# Shaping a nanobody against a bacterial endonuclease

The target is an endonuclease from the bacterial candidate phyla, or possibly one domain of it.

Target sequence: MKEEYRVYVLYSEGLKQTYTGHTGSLDRRLFRHNNGLEKSTKHGAPWILIYEEPFSTRTEAIKKEKELKTGKGRDFLKSFRPGSPPRRTKD

Starting nanobody (VHH): QLQLVESGGGLVQAGGSMRLSCAASRNIRNYLVGWHRQAPGKQRELVAKIIGTYIDYADSVKGRFTISRDNTKNTVYLQMNSLKVEDTAVYYCAATKFFSSDWYWGQGTQVTVSS

Predicted starting complex, target first:
Amino acid sequence: MKEEYRVYVLYSEGLKQTYTGHTGSLDRRLFRHNNGLEKSTKHGAPWILIYEEPFSTRTEAIKKEKELKTGKGRDFLKSFRPGSPPRRTKD
Amino acid sequence: QLQLVESGGGLVQAGGSMRLSCAASRNIRNYLVGWHRQAPGKQRELVAKIIGTYIDYADSVKGRFTISRDNTKNTVYLQMNSLKVEDTAVYYCAATKFFSSDWYWGQGTQVTVSS
């Protein structure tokens, strides 16, 4: 149970944008994002944690982070669409 | 496969309150969950959505409806207050895992608001 890595996604209502990363210390990283200590994200504070998943190795976390950064993951909150018919089939 | 079962619908007088429940078959912590409704002859519309601590409402229900989540019970709720006849619809729970293309829908629960 020693080291844990977490993949996380943050949302900025001000920017209408997400930020995805990984860290060995989510609490510390979230503090930095929301207190102007991360150059790439300081202008979007406050950031809301909307996803987190623990991994036992950094390699696994990086793999998941890359998956979440693909085009199919973008604009997820906007794509919770009204007007789309239910596409749900239960196969 | 995620299964969703809505409950709590029924008949209520205008001005009244009602609470809908959406019970999920497994943990929904990282899911975007929404309540949708479809009135007779109308298109289905999003009413409220929740993921993590992010919550958003349709303008027509702001201040009257509250969405909440209890992860220990794998359940999402919709508290509906100050109900109007215009709120009459079949209410559906829908969910998708973050970054998934799969959507899951419940069968719906009827809410009828009488004057």

Residues are numbered sequentially along each chain, not by an antibody scheme. All structures and effects here are predictions from a structural model, plausible but untested by experiment.

The site is largely hydrophobic. The target's strands supply V9, Y11, I50 and Y51, its helices supply L68, G73 and F76, and F80 begins a proline-rich loop.

In the starting binder, N30 of CDR1 meets target Y51 and E52, while L32 touches target F80. From CDR2, K49 also reaches target F80, I51 lies against target I50 and F76, and Y54 against target Y11 and E13. CDR3 sets F98 between the strands and helices and F99 on the helical side. Framework W105 touches target P86 and R88.

## 1. K49F, T53S and F98Y

Together, K49F and T53S in CDR2 and F98Y in CDR3 are expected to enhance affinity. The lysine touches only target F80, whereas phenylalanine also reaches L77 and P82, a nonpolar patch suited to a ring. The threonine grazes target I48 and L49, while the serine forms a backbone-to-backbone hydrogen bond with L49.

Tyrosine keeps position 98 against target V9, Y51 and F76, trades I50 for L68 and G73, and hydrogen-bonds to the G73 backbone. Elsewhere, binder L46 gains a backbone hydrogen bond with target G83, binder A58 meets target P82, and binder F99 meets target E67. No single mutation can take the credit, and all three are carried forward.

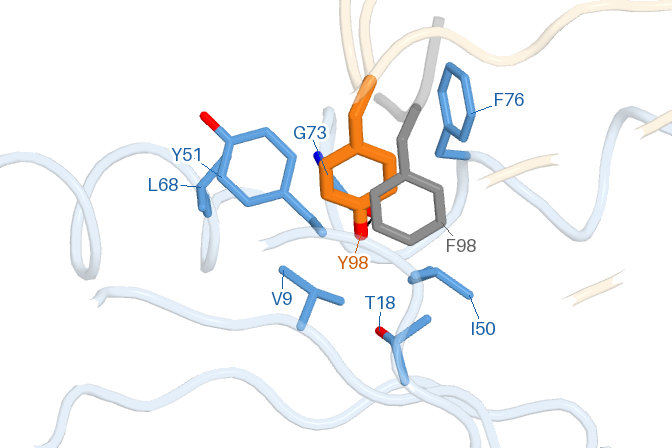
F98Y, with the old side chain gray, the new one orange, and target residues including V9, Y51, G73 and F76 blue. In every panel, a dashed line is a polar contact in that particular model; only those that persist from model to model count as bonds in the text.

## 2. R29F

With R29F in CDR1, the binder is predicted to bind much more weakly than the best design so far. The arginine sits near target R6, so removing its like charge might seem helpful. Yet the variant has no reliable placement on the target, and the contacts do not explain why. R29 stays.

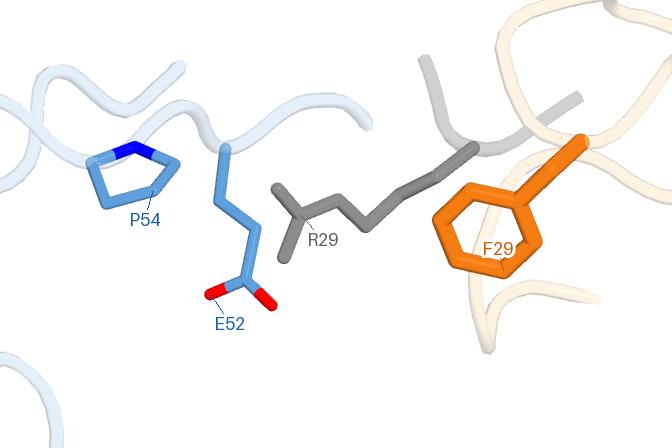
R29F beside target E52 and P54.

## 3. S101G

S101G in CDR3 is predicted to be very damaging. The serine has no lasting contact with the target, but with glycine the binding mode becomes uncertain. Glycine allows more backbone freedom, which may loosen the loop that presents binder Y98 and F99. The serine is kept.

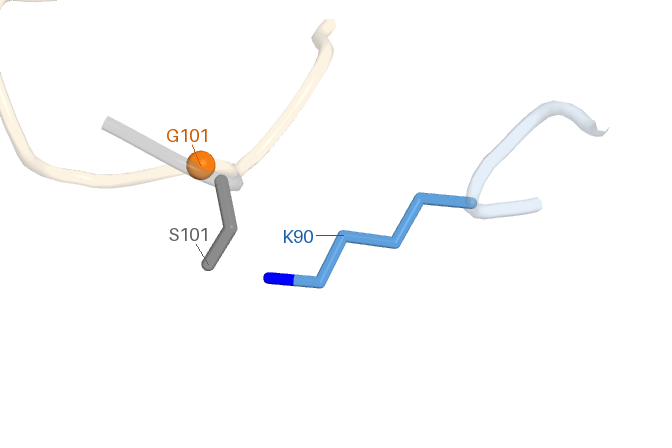
S101G, laid onto the earlier design's pose, with target K90.

## 4. L32E

L32E in CDR1 is expected to reduce affinity sharply and is dropped. Leucine rests against target F76 and F80, while the glutamate variant finds no convincing fit. Burying a carboxylate against two phenyl rings probably strips it of water without offering a polar partner.

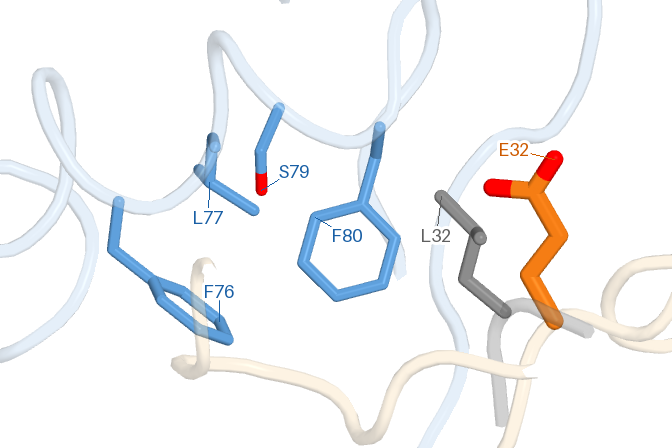
L32E near target F76, L77 and F80.

## 5. F99E

F99E in CDR3 is predicted to be tolerated, with little overall change. Phenylalanine contacts target E67, L68 and K72, whereas glutamate lies against K72 and G73 and hydrogen-bonds to the G73 backbone. Meanwhile binder Y98 loses its own bond to that backbone, and binder F49 leaves target L77. Gains and losses appear to cancel, and the mutation is not adopted.

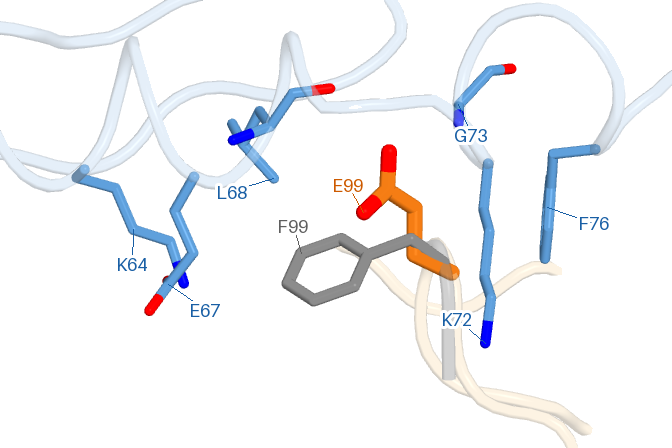
F99E among target E67, L68, K72 and G73.

## 6. A58V

The CDR2 variant A58V is predicted to bind far more weakly. Alanine's methyl group touches target P82, and with valine the complex cannot be modelled with confidence. There may be too little room for a branched side chain here, so alanine remains.

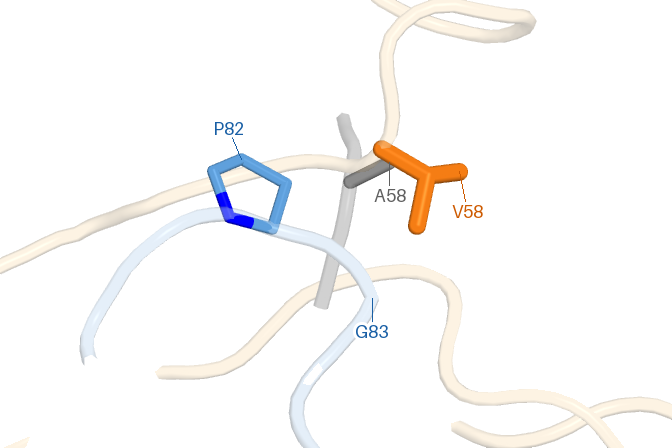
A58V next to target P82 and G83.

## 7. N30G

N30G in CDR1 is expected to reduce affinity greatly. Asparagine leans on target Y51 and hydrogen-bonds to the backbone of target E52. Glycine has no side chain to offer this strand, which may be why the variant lacks a dependable binding position. N30 is retained.

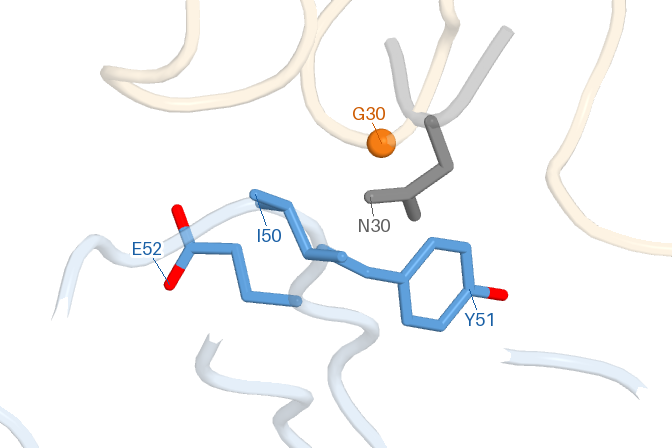
N30G alongside target I50, Y51 and E52.

## 8. F99L

With F99L in CDR3, the binder is predicted to bind much more tightly. Leucine keeps the contacts with target L68 and K72 and exchanges E67 for F76. A compact aliphatic side chain plausibly fits this helical surface better than a rigid ring.

Binder F49 again loses target L77, and binder Y98 its hydrogen bond to target G73, so neither contact seems essential. Glutamate brings the same losses without a net gain, suggesting that leucine's nonpolar character also helps. F99L joins the best design so far.

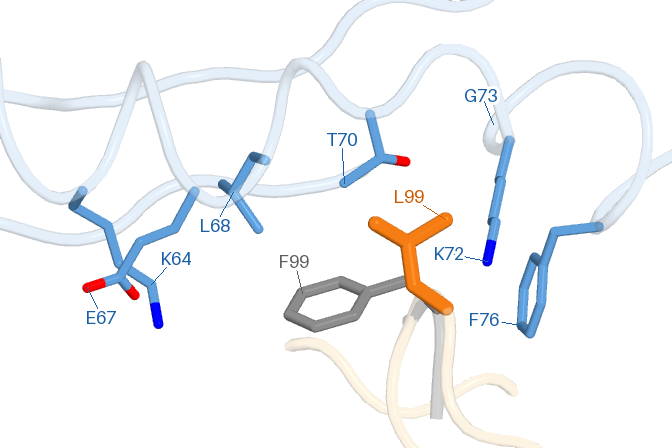
F99L among target E67, L68, K72 and F76.

## 9. Y98H

Y98H in CDR3 is predicted to be severely damaging. The tyrosine now bridges target V9, I50 and Y51 on the strands and G73 and F76 on a helix. With histidine, no trustworthy complex emerges, perhaps because its smaller, more polar ring fills this hydrophobic space poorly. Tyrosine stays.

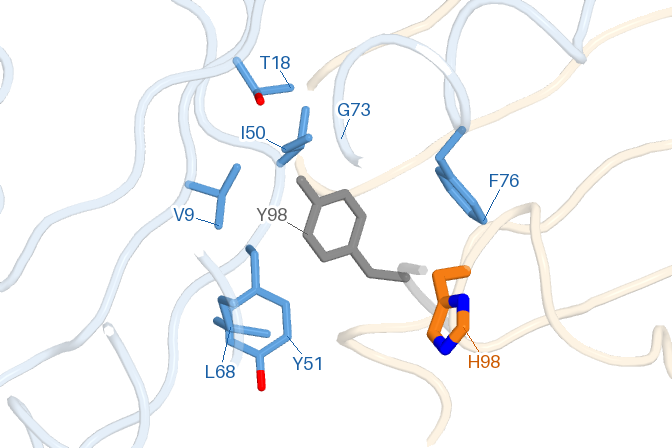
Y98H, laid onto the earlier design's pose, with target V9, I50, Y51 and F76.

## 10. N30H

The CDR1 variant N30H is predicted to bind more weakly and is set aside. Histidine preserves the contact with target Y51 and the hydrogen bond to the E52 backbone, and even adds target E53. Preserving them may make it milder than glycine, but the contacts do not account for the loss itself.

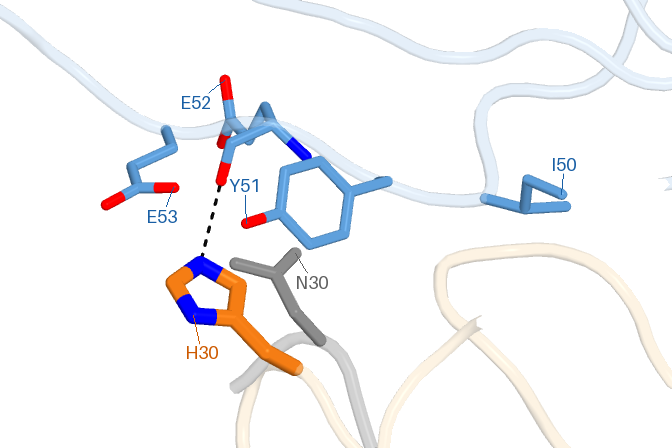
N30H alongside target Y51, E52 and E53.

## 11. K97M

K97M in CDR3 is expected to leave affinity about the same. Lysine and methionine both merely brush target F76, so the charge here seems to matter little to the interface. The best design so far keeps K97.

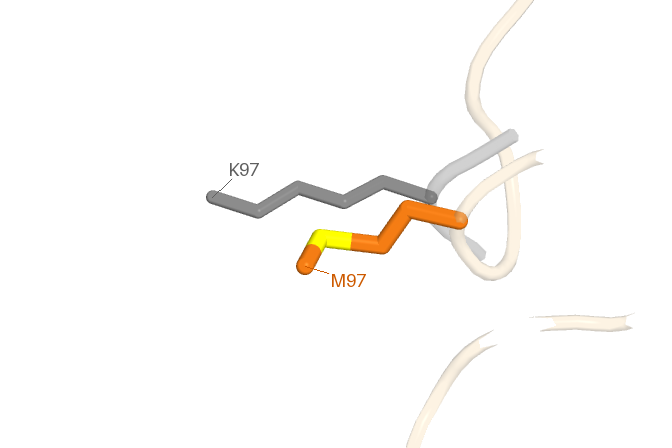
K97M, with no target residue close enough to be drawn.

## 12. L32F

L32F in CDR1 is predicted to be highly damaging. Phenylalanine keeps leucine's contacts with target F76 and F80 and adds L77, while binder T96 gains target F80. However, the backbone hydrogen bond between binder S53 and target L49 disappears. The larger ring may shift the binder away from that strand, costing more than the added packing repays. Leucine is kept.

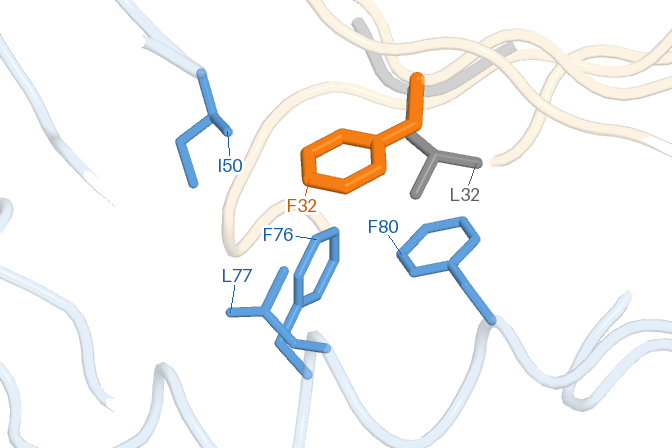
L32F against target F76, L77 and F80.

## 13. T96S

T96S in CDR3 is predicted to be advantageous and is carried forward. Both side chains touch target F76. Elsewhere, binder L46 gains target R81, and binder L99 loses target F76. Removing a methyl group may let the surfaces settle differently, though the contacts give no clear cause.

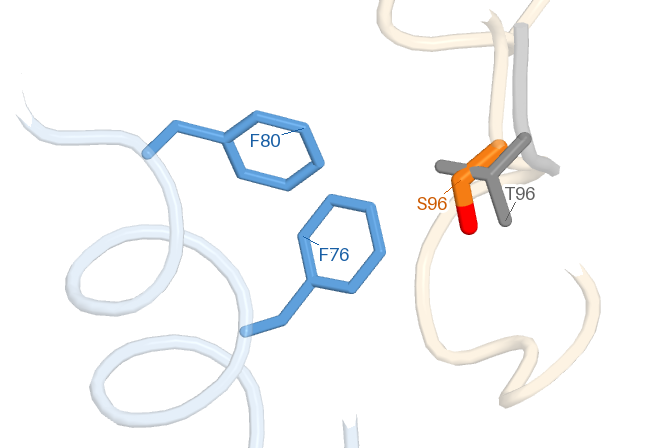
T96S near target F76 and F80.

## 14. R29Y

R29Y in CDR1 is predicted to be tolerated, without a clear gain, and is not adopted. Tyrosine removes the like charge near target R6 and lies against target Y51 and E52. A ring can therefore fit here despite the result for R29F. The hydroxyl may matter, but the binder has also changed between the two variants.

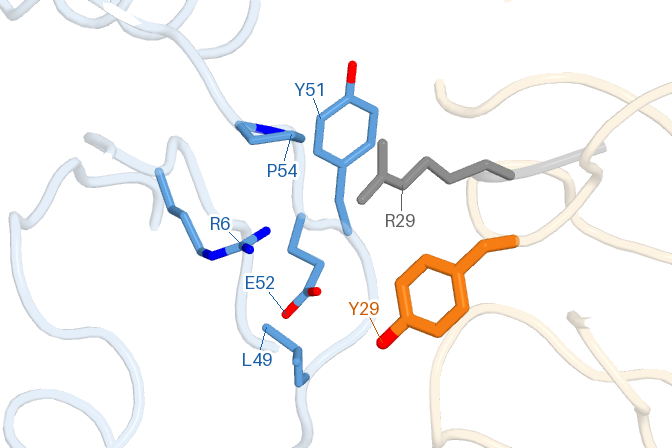
R29Y with target R6, Y51 and E52.

## 15. F49M, I51V and Y54Q

Combining F49M, I51V and Y54Q in CDR2 is expected to reduce affinity steeply. Beforehand, binder F49 covers target F80 and P82, binder I51 touches target I50, and binder Y54 contacts target Y11, E13 and I48, with a hydrogen bond to E13. The variant cannot be placed reliably and is discarded. Losing two rings and shortening the isoleucine probably thins the packing, but the effects cannot be separated.

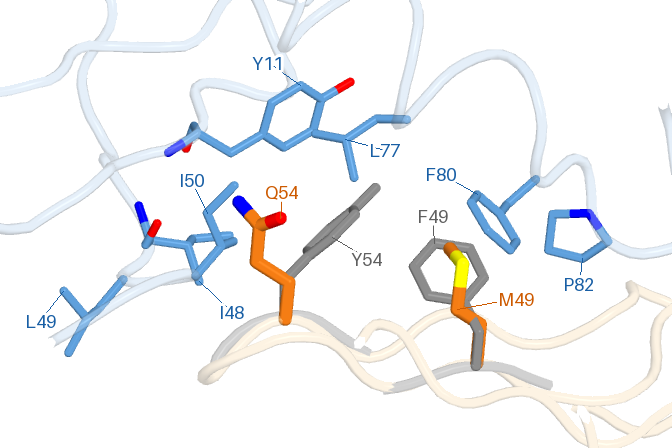
Y54Q and F49M, laid onto the earlier design's pose, with target Y11, I48, F80 and P82.

## 16. N30T, Y98I and W103Q

With N30T in CDR1 and Y98I and W103Q in CDR3, the binder is predicted to bind far more weakly. These replace the asparagine bonded to target E52, the tyrosine between strands and helix, and a tryptophan on target F80. The resulting binding geometry is uncertain. Any of the three could be responsible, and none is kept.

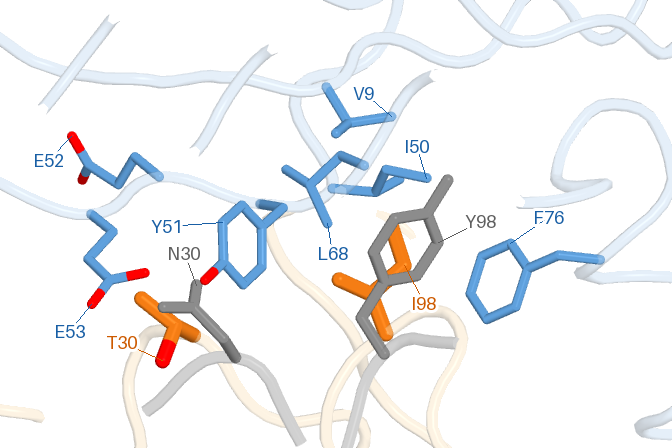
Y98I and N30T with target V9, Y51, E52 and F76.

## 17. R29K, L32F and Y98H

R29K and L32F in CDR1, joined by Y98H in CDR3, are predicted to be very damaging. Lysine keeps the positive charge that arginine holds near target R6, while the other mutations alter two partners of target F76. No well-defined complex results, and the set is dropped. L32F and Y98H each fare badly alone, so little can be learned about R29K.

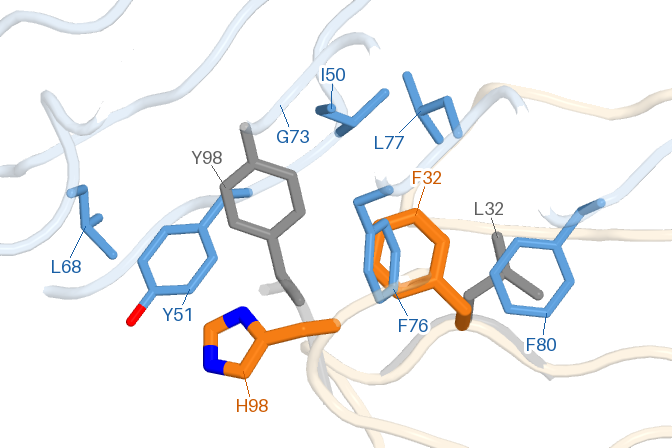
Y98H and L32F, laid onto the earlier design's pose, with target Y51, F76 and F80.

## 18. I51W, A58D and L99F

I51W and A58D in CDR2, with L99F in CDR3, are expected to reduce affinity greatly. They add bulk where isoleucine meets target I50, put a charge where alanine meets target P82, and restore the ring where leucine meets target L68 and K72. Each could contribute to the lack of a credible fit, and all are rejected.

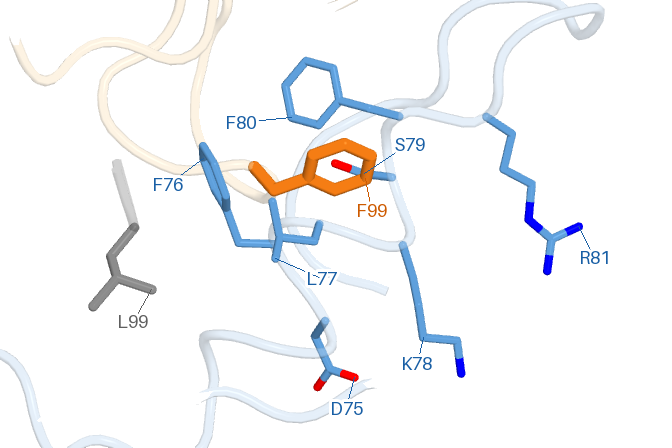
L99F, laid onto the earlier design's pose, with target F76, L77 and F80.

## 19. S96P

The CDR3 variant S96P is predicted to bind much more weakly. Serine touches target F76, whereas the proline variant has no assured position on the target. Proline restricts the backbone and lacks an amide hydrogen, so it may distort the base of the loop. Serine stays.

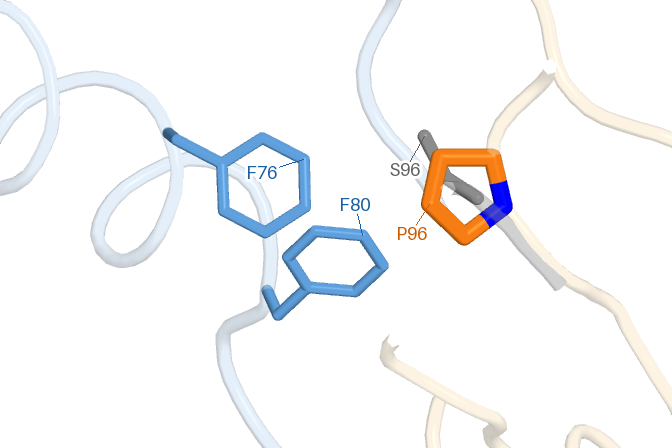
S96P, laid onto the earlier design's pose, with target F76 and F80.

## The resulting design

The best design overall carries K49F, T53S, T96S, F98Y and F99L. Its interface is modelled with confidence, and it is predicted to bind much more tightly than the starting nanobody.

Final sequence: QLQLVESGGGLVQAGGSMRLSCAASRNIRNYLVGWHRQAPGKQRELVAFIIGSYIDYADSVKGRFTISRDNTKNTVYLQMNSLKVEDTAVYYCAASKYLSSDWYWGQGTQVTVSS

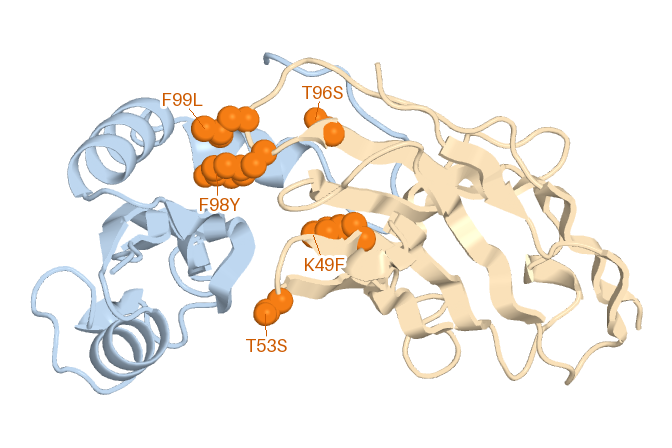
The whole final complex, with the target pale blue, the binder pale orange, and side chains that differ from the start as orange spheres.

## What this target wants from a binder

The predictions favor hydrophobic side chains of well-matched size. Binder Y98 spans the target's strands and helix, and leucine suits both position 99, against target L68 and K72, and position 32, against target F76 and F80. Binder L46, F49 and W103 surround target F80, while small side chains are preferred at binder positions 58 and 96.

Around this core, the favored design hydrogen-bonds to the target backbone, through binder N30 to target E52, binder S53 to target L49, and binder L46 to target G83 and S84. Binder Y54 adds a ring against target Y11 and a hydrogen bond to target E13, although its contribution is never isolated.

In the binder, the predictions argue against a negative charge or a ring at 32, histidine at 98, extra bulk at 58, and replacing N30. They also disfavor glycine at 101 and proline at 96, which may disturb the shape of CDR3. Removing the charge at 29 or 97 brings no predicted benefit, and extra contacts alone do not ensure a better fit.